The target is the small ribosomal subunit protein eS12 from Plasmodiidae.

Target sequence: MSDVESADNNVVVEEKAVFDNVTAIQKVIKNAHVHDGLKIGIREVIKSIESQEAKVCFLSDVCSEPAYKKLITTLCAEKNIPLFMVQNDSKDLGHWAGLFKLDNEGNARKIIGASSVAVVDFGEDSAEKDFLLSQNQTVTA

Starting minibinder sequence: SSDDDDIAILKRILKILLKQLGAIIEEIIAQGGGDMDDELKKRLFDLADKIDEVMRKLEEAEDDN

Modelled complex:
Amino acid sequence: MSDVESADNNVVVEEKAVFDNVTAIQKVIKNAHVHDGLKIGIREVIKSIESQEAKVCFLSDVCSEPAYKKLITTLCAEKNIPLFMVQNDSKDLGHWAGLFKLDNEGNARKIIGASSVAVVDFGEDSAEKDFLLSQNQTVTA
Amino acid sequence: SSDDDDIAILKRILKILLKQLGAIIEEIIAQGGGDMDDELKKRLFDLADKIDEVMRKLEEAEDDN
């Protein structure tokens, strides 16, 4: 199901934003990680939301405990911070955030999981960032 | 093994902490979207810190280091 013709007249589509949500999320997280603009860990994520330093948050819908999911959703809504729930588990989110150990051959050997990630600095501008921020705050990827 | 027992203990602790988090969330919702008072905010951050510590220990234990 590509960008069907009913969506072709959408101005957002004309920015060449033909991304799936997961690919765009990965790029945004990677760009932020390179610029040390990620907050990882429950305390740091909550703190960044409360202080409104967080520009966007990503949450693993599959692995997050219902209580934590509800907390982050409530806080992001109160602070008007976009929240994206991904269907990937915490290991995927951790991998995108650079939480892994490398072996002697430079391969990712151990991936450390992250249930949520908050972006406080996007780093390099990207079409992926613009695409994500133009959508509903609660997008399931 | 002793590592498996440690993981089981940490998971039990995490479950308790997440239950406490749920109670705090219910208090936040009951305030009707108003400002979280300072006492509730402190309880939330203290609990989040404990949960982070337990999750970090779980990750270390499951890493088999």
């Amino acid at each position: 199901m590509s960008d069907v013709e009913s969506a072709d007249n959408n101005v957002v589509v004309e920015e060449k934003a033909v991304f799936d949500n997961v690919t765009a999320i990965q790029k945004v997280i990677k760009n932020a990680h390179v610029h040390d603009g990620l907050k990882i860990g429950i305390r740091e994520v909550i703190k960044s939301i409360e202080s409104q330093e967080a520009k966007v948050c990503f949450l693993s819908d599959v692995c997050s405990e219902p209580a934590y999911k509800k907390l982050i959703t409530t806080l992001c809504a109160e602070k008007n911070i976009p929240l994206f729930m991904v269907q990937n588990d915490s290991k995927d989110l951790g991998h995108w955030a650079g939480l892994f150990k490398l072996d002697n051959e430079g391969n990712a050997r151990k991936i450390i999981g992250a249930s949520s990630v908050a972006v406080v600095d996007f780093g390099e501008d990207s079409a992926e960032k613009d695409f994500l921020l133009s959508q509903n705050q609660t997008v399931t990827a | 093994s002793s590592d498996d027992d440690d993981i089981a203990i940490l998971k039990r602790i995490l479950k308790i902490l997440l239950k406490q988090l749920g109670a705090i969330i219910e208090e936040i919702i009951a305030q009707g979207g108003g400002d979280m008072d300072d006492e509730l905010k402190k309880r939330l951050f203290d609990l989040a810190d404990k949960i982070d510590e337990v999750m970090r220990k779980l990750e270390e234990a499951e890493d088999d280091n």

Every structure and every effect on binding described here is a computer prediction, not a measurement.

The first mutant carries M55->N and D63->N, both in the binder's second helix, and computed binding goes up. D63 forms a salt bridge with target K101 and rests against K110, whereas the neutral N63 only brushes target K91, K110 and I111. M55 grazes target I42 and S115, and N55 grazes only I42. These thinner contacts do not explain the gain, and neither change can be credited alone. The mutant becomes the incumbent, the design on which further changes are made.

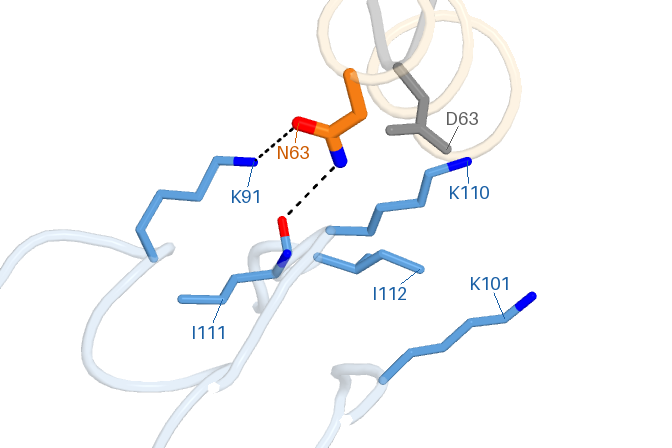
D63->N near target K91, K101, K110 and I111, with the old side chain in gray, the new one in orange and target residues in blue. The close-ups each come from a single predicted structure, whose polar contacts are dashed; only those that persist from model to model count as bonds in the text.

F45->V, in the second helix, ranks worse than the incumbent. The phenylalanine ring lies across target R43, I46 and K47, where it can cover both a hydrophobic side chain and the carbon stems of two charged ones. With valine, the binder cannot be placed reliably. A short, branched side chain probably cannot span this surface, and F45 stays.

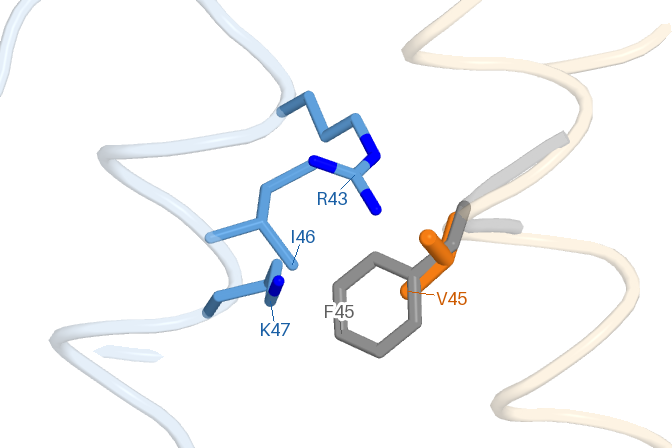
F45->V beside target R43, I46 and K47.

With D49->R, one turn along the same helix, computed binding goes down sharply. D49 makes a salt bridge with target R43, and the mutant has no trustworthy docked structure to compare with it. A likely cause is that the change sets a bulky positive side chain beside another positive one. It is dropped.

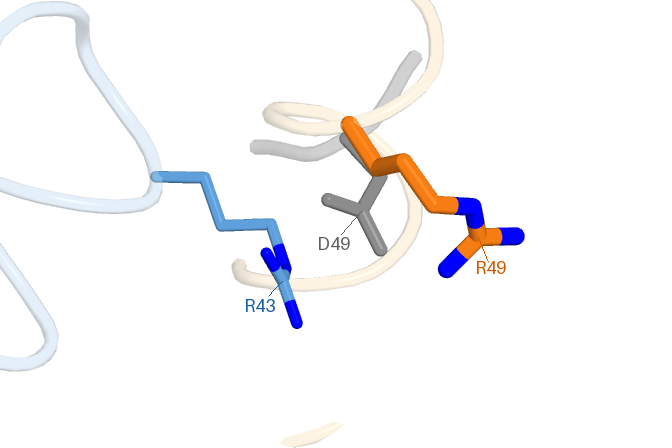
D49->R next to target R43.

L18->Y, in the first helix, is predicted to boost binding. Leucine touches only target E65, while tyrosine keeps that contact and also reaches target I42. The longer aromatic side chain seems to let the first helix help cover a hydrophobic residue already contacted by the second. Y18 joins the incumbent.

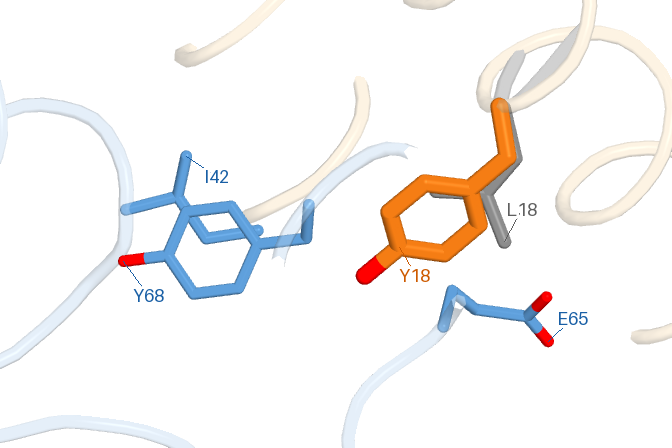
L18->Y with target I42, E65 and Y68.

The next mutant combines L21->S in the first helix with A48->T and I51->L in the second, and it is far inferior by the score. L21 nestles among target A67, Y68 and L71, of which serine retains only Y68. T48 trades contacts with target I42 and R43 for a hydrogen bond to Y68, and L51 also shifts from I42 to Y68. Lost hydrophobic packing is a plausible cause, though the blame cannot be divided among the changes. None is kept.

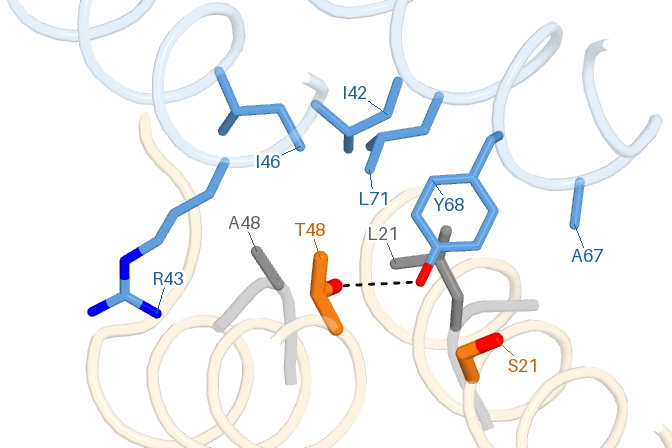
A48->T and L21->S among target I42, R43, I46, A67, Y68 and L71.

E59->D, late in the second helix, leaves computed binding about the same. Glutamate forms a salt bridge with target K91. The shorter aspartate instead lies against target I112 and hydrogen-bonds to the backbone of G113. Elsewhere, binder N63 gains contacts with target K110 and I111, while binder K41 loses its salt bridge to target E50. The gains and losses may cancel, and the incumbent stands.

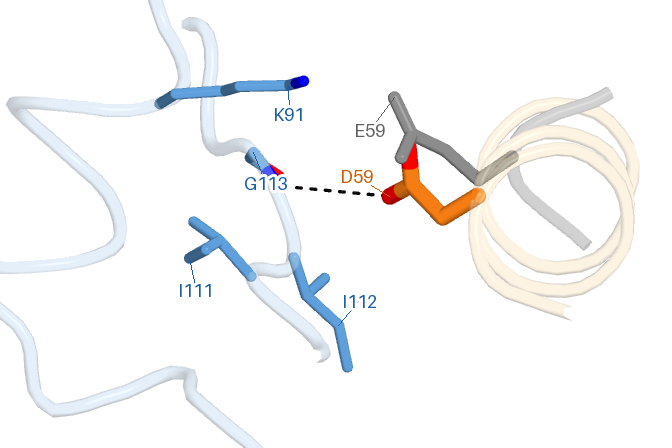
E59->D near target K91, I111, I112 and G113.

Pairing I29->L with D64->M gives a mutant that ranks level with the incumbent. In the first helix, I29 skims target K70, and leucine skims both K70 and T74. Position 64, at the end of the second helix, makes no lasting contact with the target in either form. Such marginal contacts seem to leave little to gain or lose, and neither change is adopted.

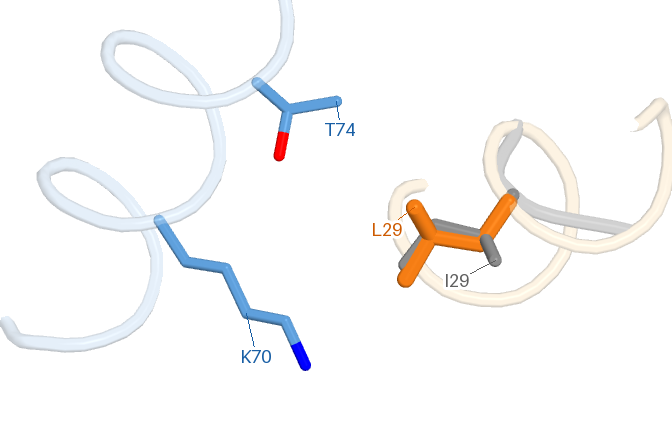
I29->L beside target K70 and T74.

F45->Y together with E59->D makes no clear difference to predicted binding. Tyrosine preserves the ring's contacts with target R43, I46 and K47, and adds a hydrogen bond from its backbone to R43. This time D59 holds the salt bridge to target K91 while also touching I112. Both changes conserve the original chemistry, which may be why they are tolerated. The incumbent is retained.

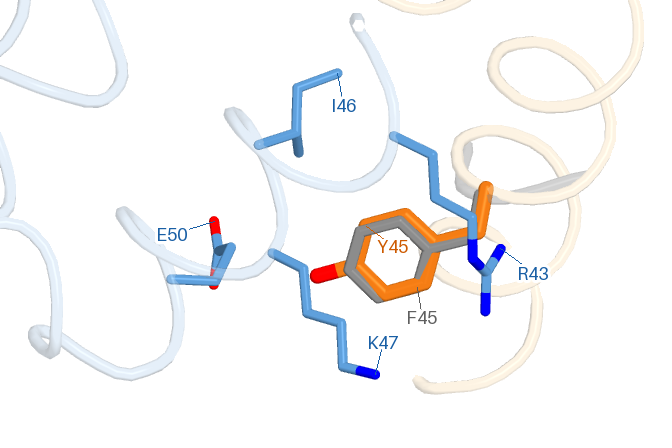
F45->Y with target R43, I46, K47 and E50.

A mutant with I25->P in the first helix and G33->R in the connecting loop also ranks about the same. I25 sits against target A67, K70 and L71, and proline shifts that footprint to K70, L71 and T74. G33 has a faint contact with target E78, while arginine finds no steady partner. Proline usually strains a helix, but new contacts from binder Y18, I28 and I29 to target Y68, L75 and T74, respectively, may compensate. Neither change is carried forward.

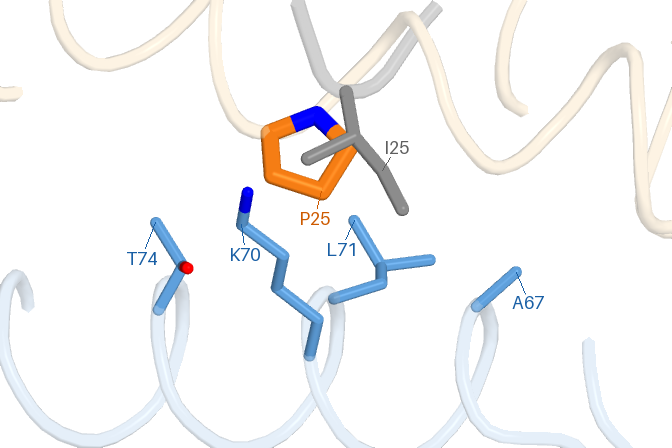
I25->P against target A67, K70, L71 and T74.

K15->M and A48->L together are predicted to diminish binding greatly. Position 15, in the first helix, has no stable target contact before or after. A48 fits against target I42 and R43, and leucine additionally reaches I46. However, binder L21 loses target L71, binder L44 loses target I46, and binder K41 loses packing against target E50. This suggests that the larger side chain wedges the surfaces apart, although A48->L is not tested alone. Both changes are discarded.

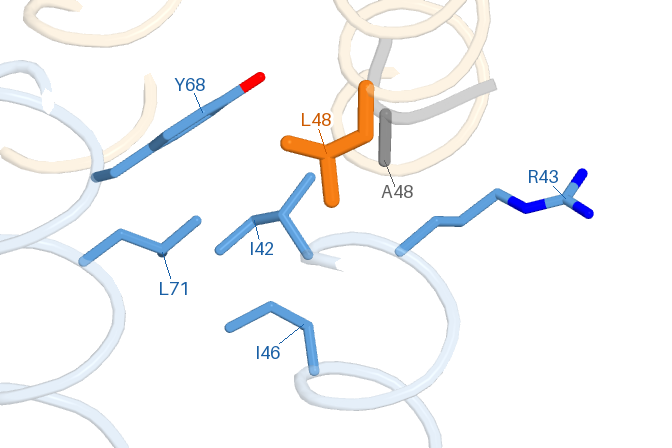
A48->L among target I42, R43, I46, Y68 and L71.

The mutant bearing L21->P, L44->K and E59->R is expected to be a much weaker binder. In the incumbent, L21 and L44 meet target L71 from different helices, L44 also touches target I46, and E59 pairs with target K91. No dependable arrangement emerges for the mutant, so its contacts are unknown. Any of the changes could hurt: proline may distort the first helix, lysine brings charge to a hydrophobic patch, and arginine may repel target K91. The incumbent stays.

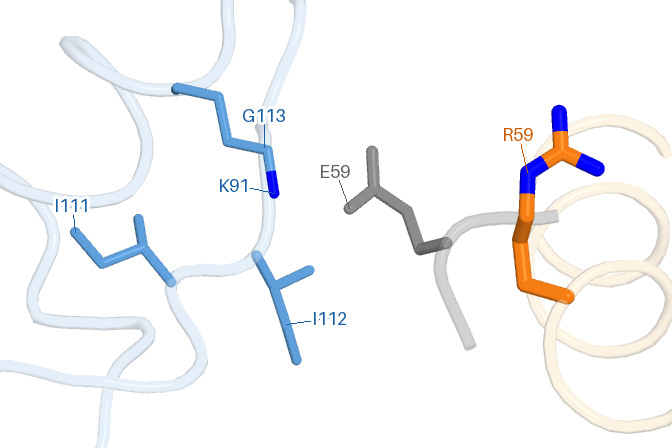
E59->R laid onto the earlier design's pose, near target K91, I111, I112 and G113.

On its own, L21->F ranks far worse. Where leucine contacts target A67, Y68 and L71, phenylalanine keeps only Y68 and picks up I42. Nearby, the contact with target K70 passes from binder I25 to I29. Being hydrophobic is evidently not enough at position 21, and the site appears to favor the size and branched shape of leucine, which is kept.

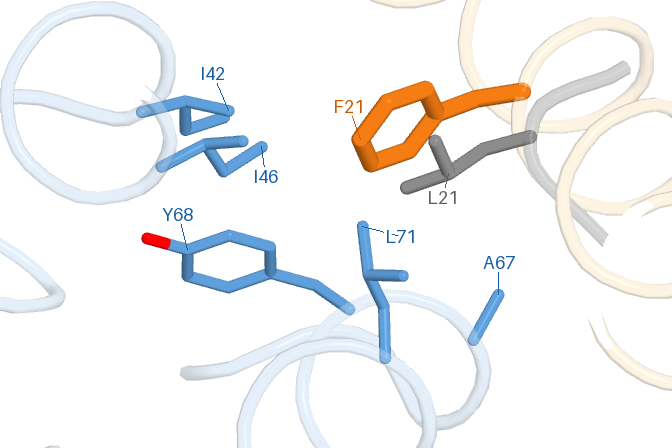
L21->F with target I42, I46, A67, Y68 and L71.

When F45->Y is made alone, computed binding holds steady. The ring again covers target R43, I46 and K47, with a hydrogen bond from its backbone to R43, while binder K41 loses its salt bridge to target E50. Set beside the valine result, this suggests that a large aromatic ring matters here and that the hydroxyl brings no net benefit. F45 remains.

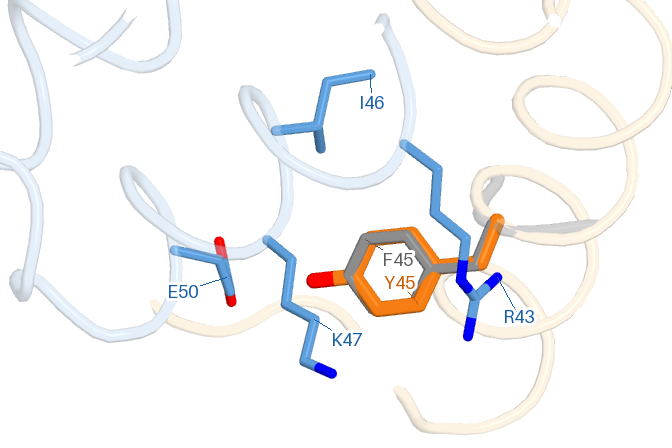
F45->Y alongside target R43, I46, K47 and E50.

Combining L21->E and I28->W in the first helix with G34->L in the loop sends computed binding far down. Beforehand, I28 lightly touches target L71 and E78, and G34 just reaches E78. The mutant's placement is too uncertain to read contacts from. Putting a carboxylate where leucine meets target A67, Y68 and L71 would probably be costly, in keeping with the other losses involving position 21, but the two bulkier residues may contribute. All three changes are set aside.

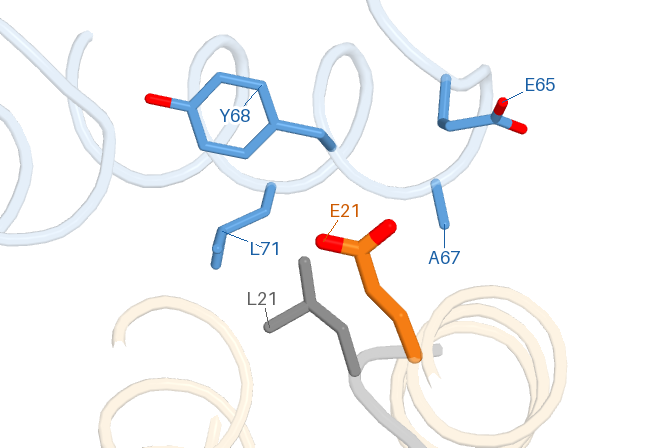
L21->E near target E65, A67, Y68 and L71.

I29->L by itself is on a par with the incumbent by the score. As before, a glancing contact with target K70 becomes a glancing contact with K70 and T74, and the salt bridge from binder K41 to target E50 disappears. This peripheral position seems indifferent to where the side chain branches, and I29 stays.

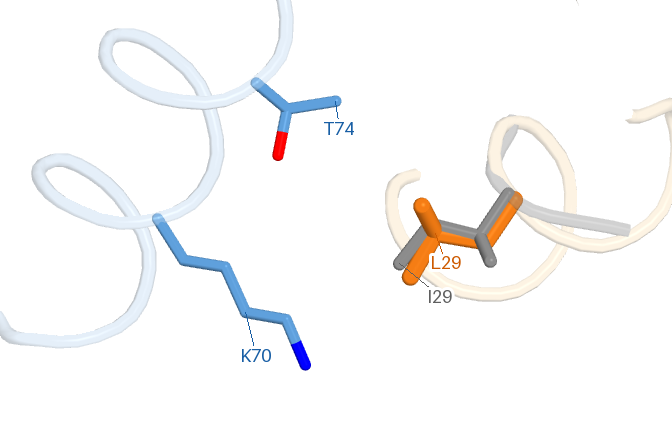
I29->L next to target K70 and T74.

A mutant with I25->V in the first helix and D49->G and R56->H in the second is superior by the score. Valine keeps target K70 and L71 but lets go of A67. Glycine gives up the salt bridge to target R43 and only grazes that residue, and position 56 has no steady target contact either way. Meanwhile, binder I29 settles against target K70 and binder F45 reaches target E50. Smaller side chains may let the helices seat more closely, though no single change can take the credit. The salt bridge at 49 is dispensable here, so the earlier loss with arginine more likely reflects its charge or bulk. All three changes enter the incumbent.

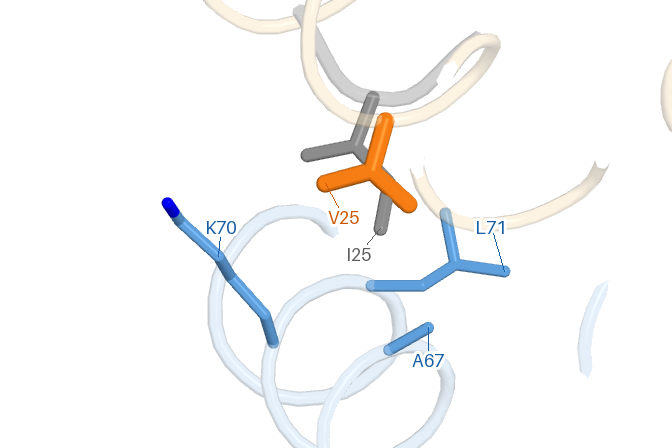
I25->V beside target A67, K70 and L71.

With G34->E in the loop and D52->M and E59->M in the second helix, the design is expected to be a weaker binder. D52 hydrogen-bonds to the backbone of target I42 and R43, and methionine occupies the same site without those bonds. M59 still touches target I112 but loses the salt bridge to K91 and the hydrogen bond to the G113 backbone. E34 lacks the hydrogen bond that the G34 backbone makes to target E78. Binder Y18 and A48 also slip off target I42. The lost polar interactions are a reasonable explanation, though their separate costs are unknown, and the incumbent is unchanged.

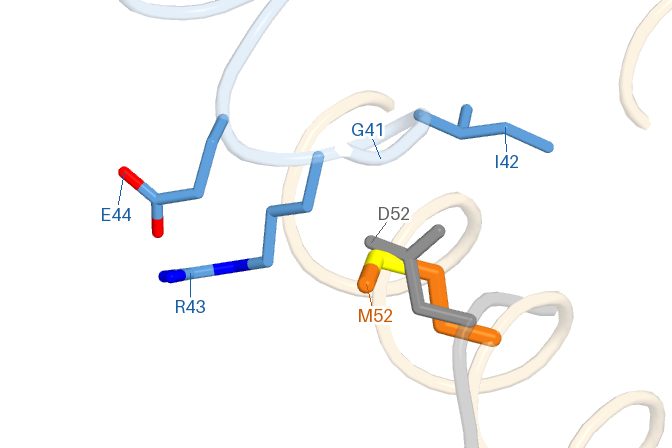
D52->M with target G41, I42, R43 and E44.

The best design overall carries L18->Y, I25->V, D49->G, M55->N, R56->H and D63->N. It ranks far better than the starting binder, and its interface is predicted with confidence.

Final sequence: SSDDDDIAILKRILKILYKQLGAIVEEIIAQGGGDMDDELKKRLFDLAGKIDEVNHKLEEAENDN

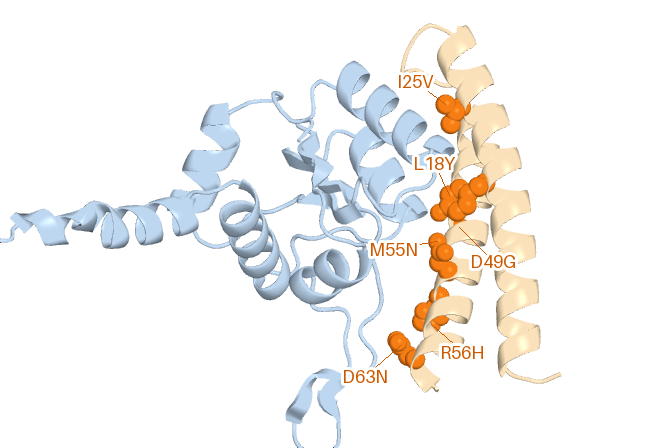
The whole final complex, with the target in pale blue, the binder in pale orange and side chains that differ from the start as orange spheres.

For this target, the predictions favor two helices that closely cover the hydrophobic surface formed by target I42, I46, A67, Y68 and L71. On the binder's first helix, that means leucine at 21, tyrosine at 18 to reach target I42, and a modest nonpolar side chain at 25. On the second, the favored design has hydrophobic L44 and I51, a small residue at 48, and phenylalanine or tyrosine at 45 across target R43, I46 and K47.

Around this core, it keeps polar partners: binder D52 for the backbone of target I42 and R43, an acidic residue at 59 for the region of target K91 and G113, and binder E26 for target K70. The evidence for these comes from contacts and combined changes, so it is less direct.

The predictions most clearly disfavor phenylalanine at binder position 21, valine at 45 and arginine at 49, where glycine is accepted. The combined mutants also caution against a polar residue or proline at 21, extra bulk at 48, positive charge at 44 or 59, and nonpolar replacements for the acids at 52 and 59.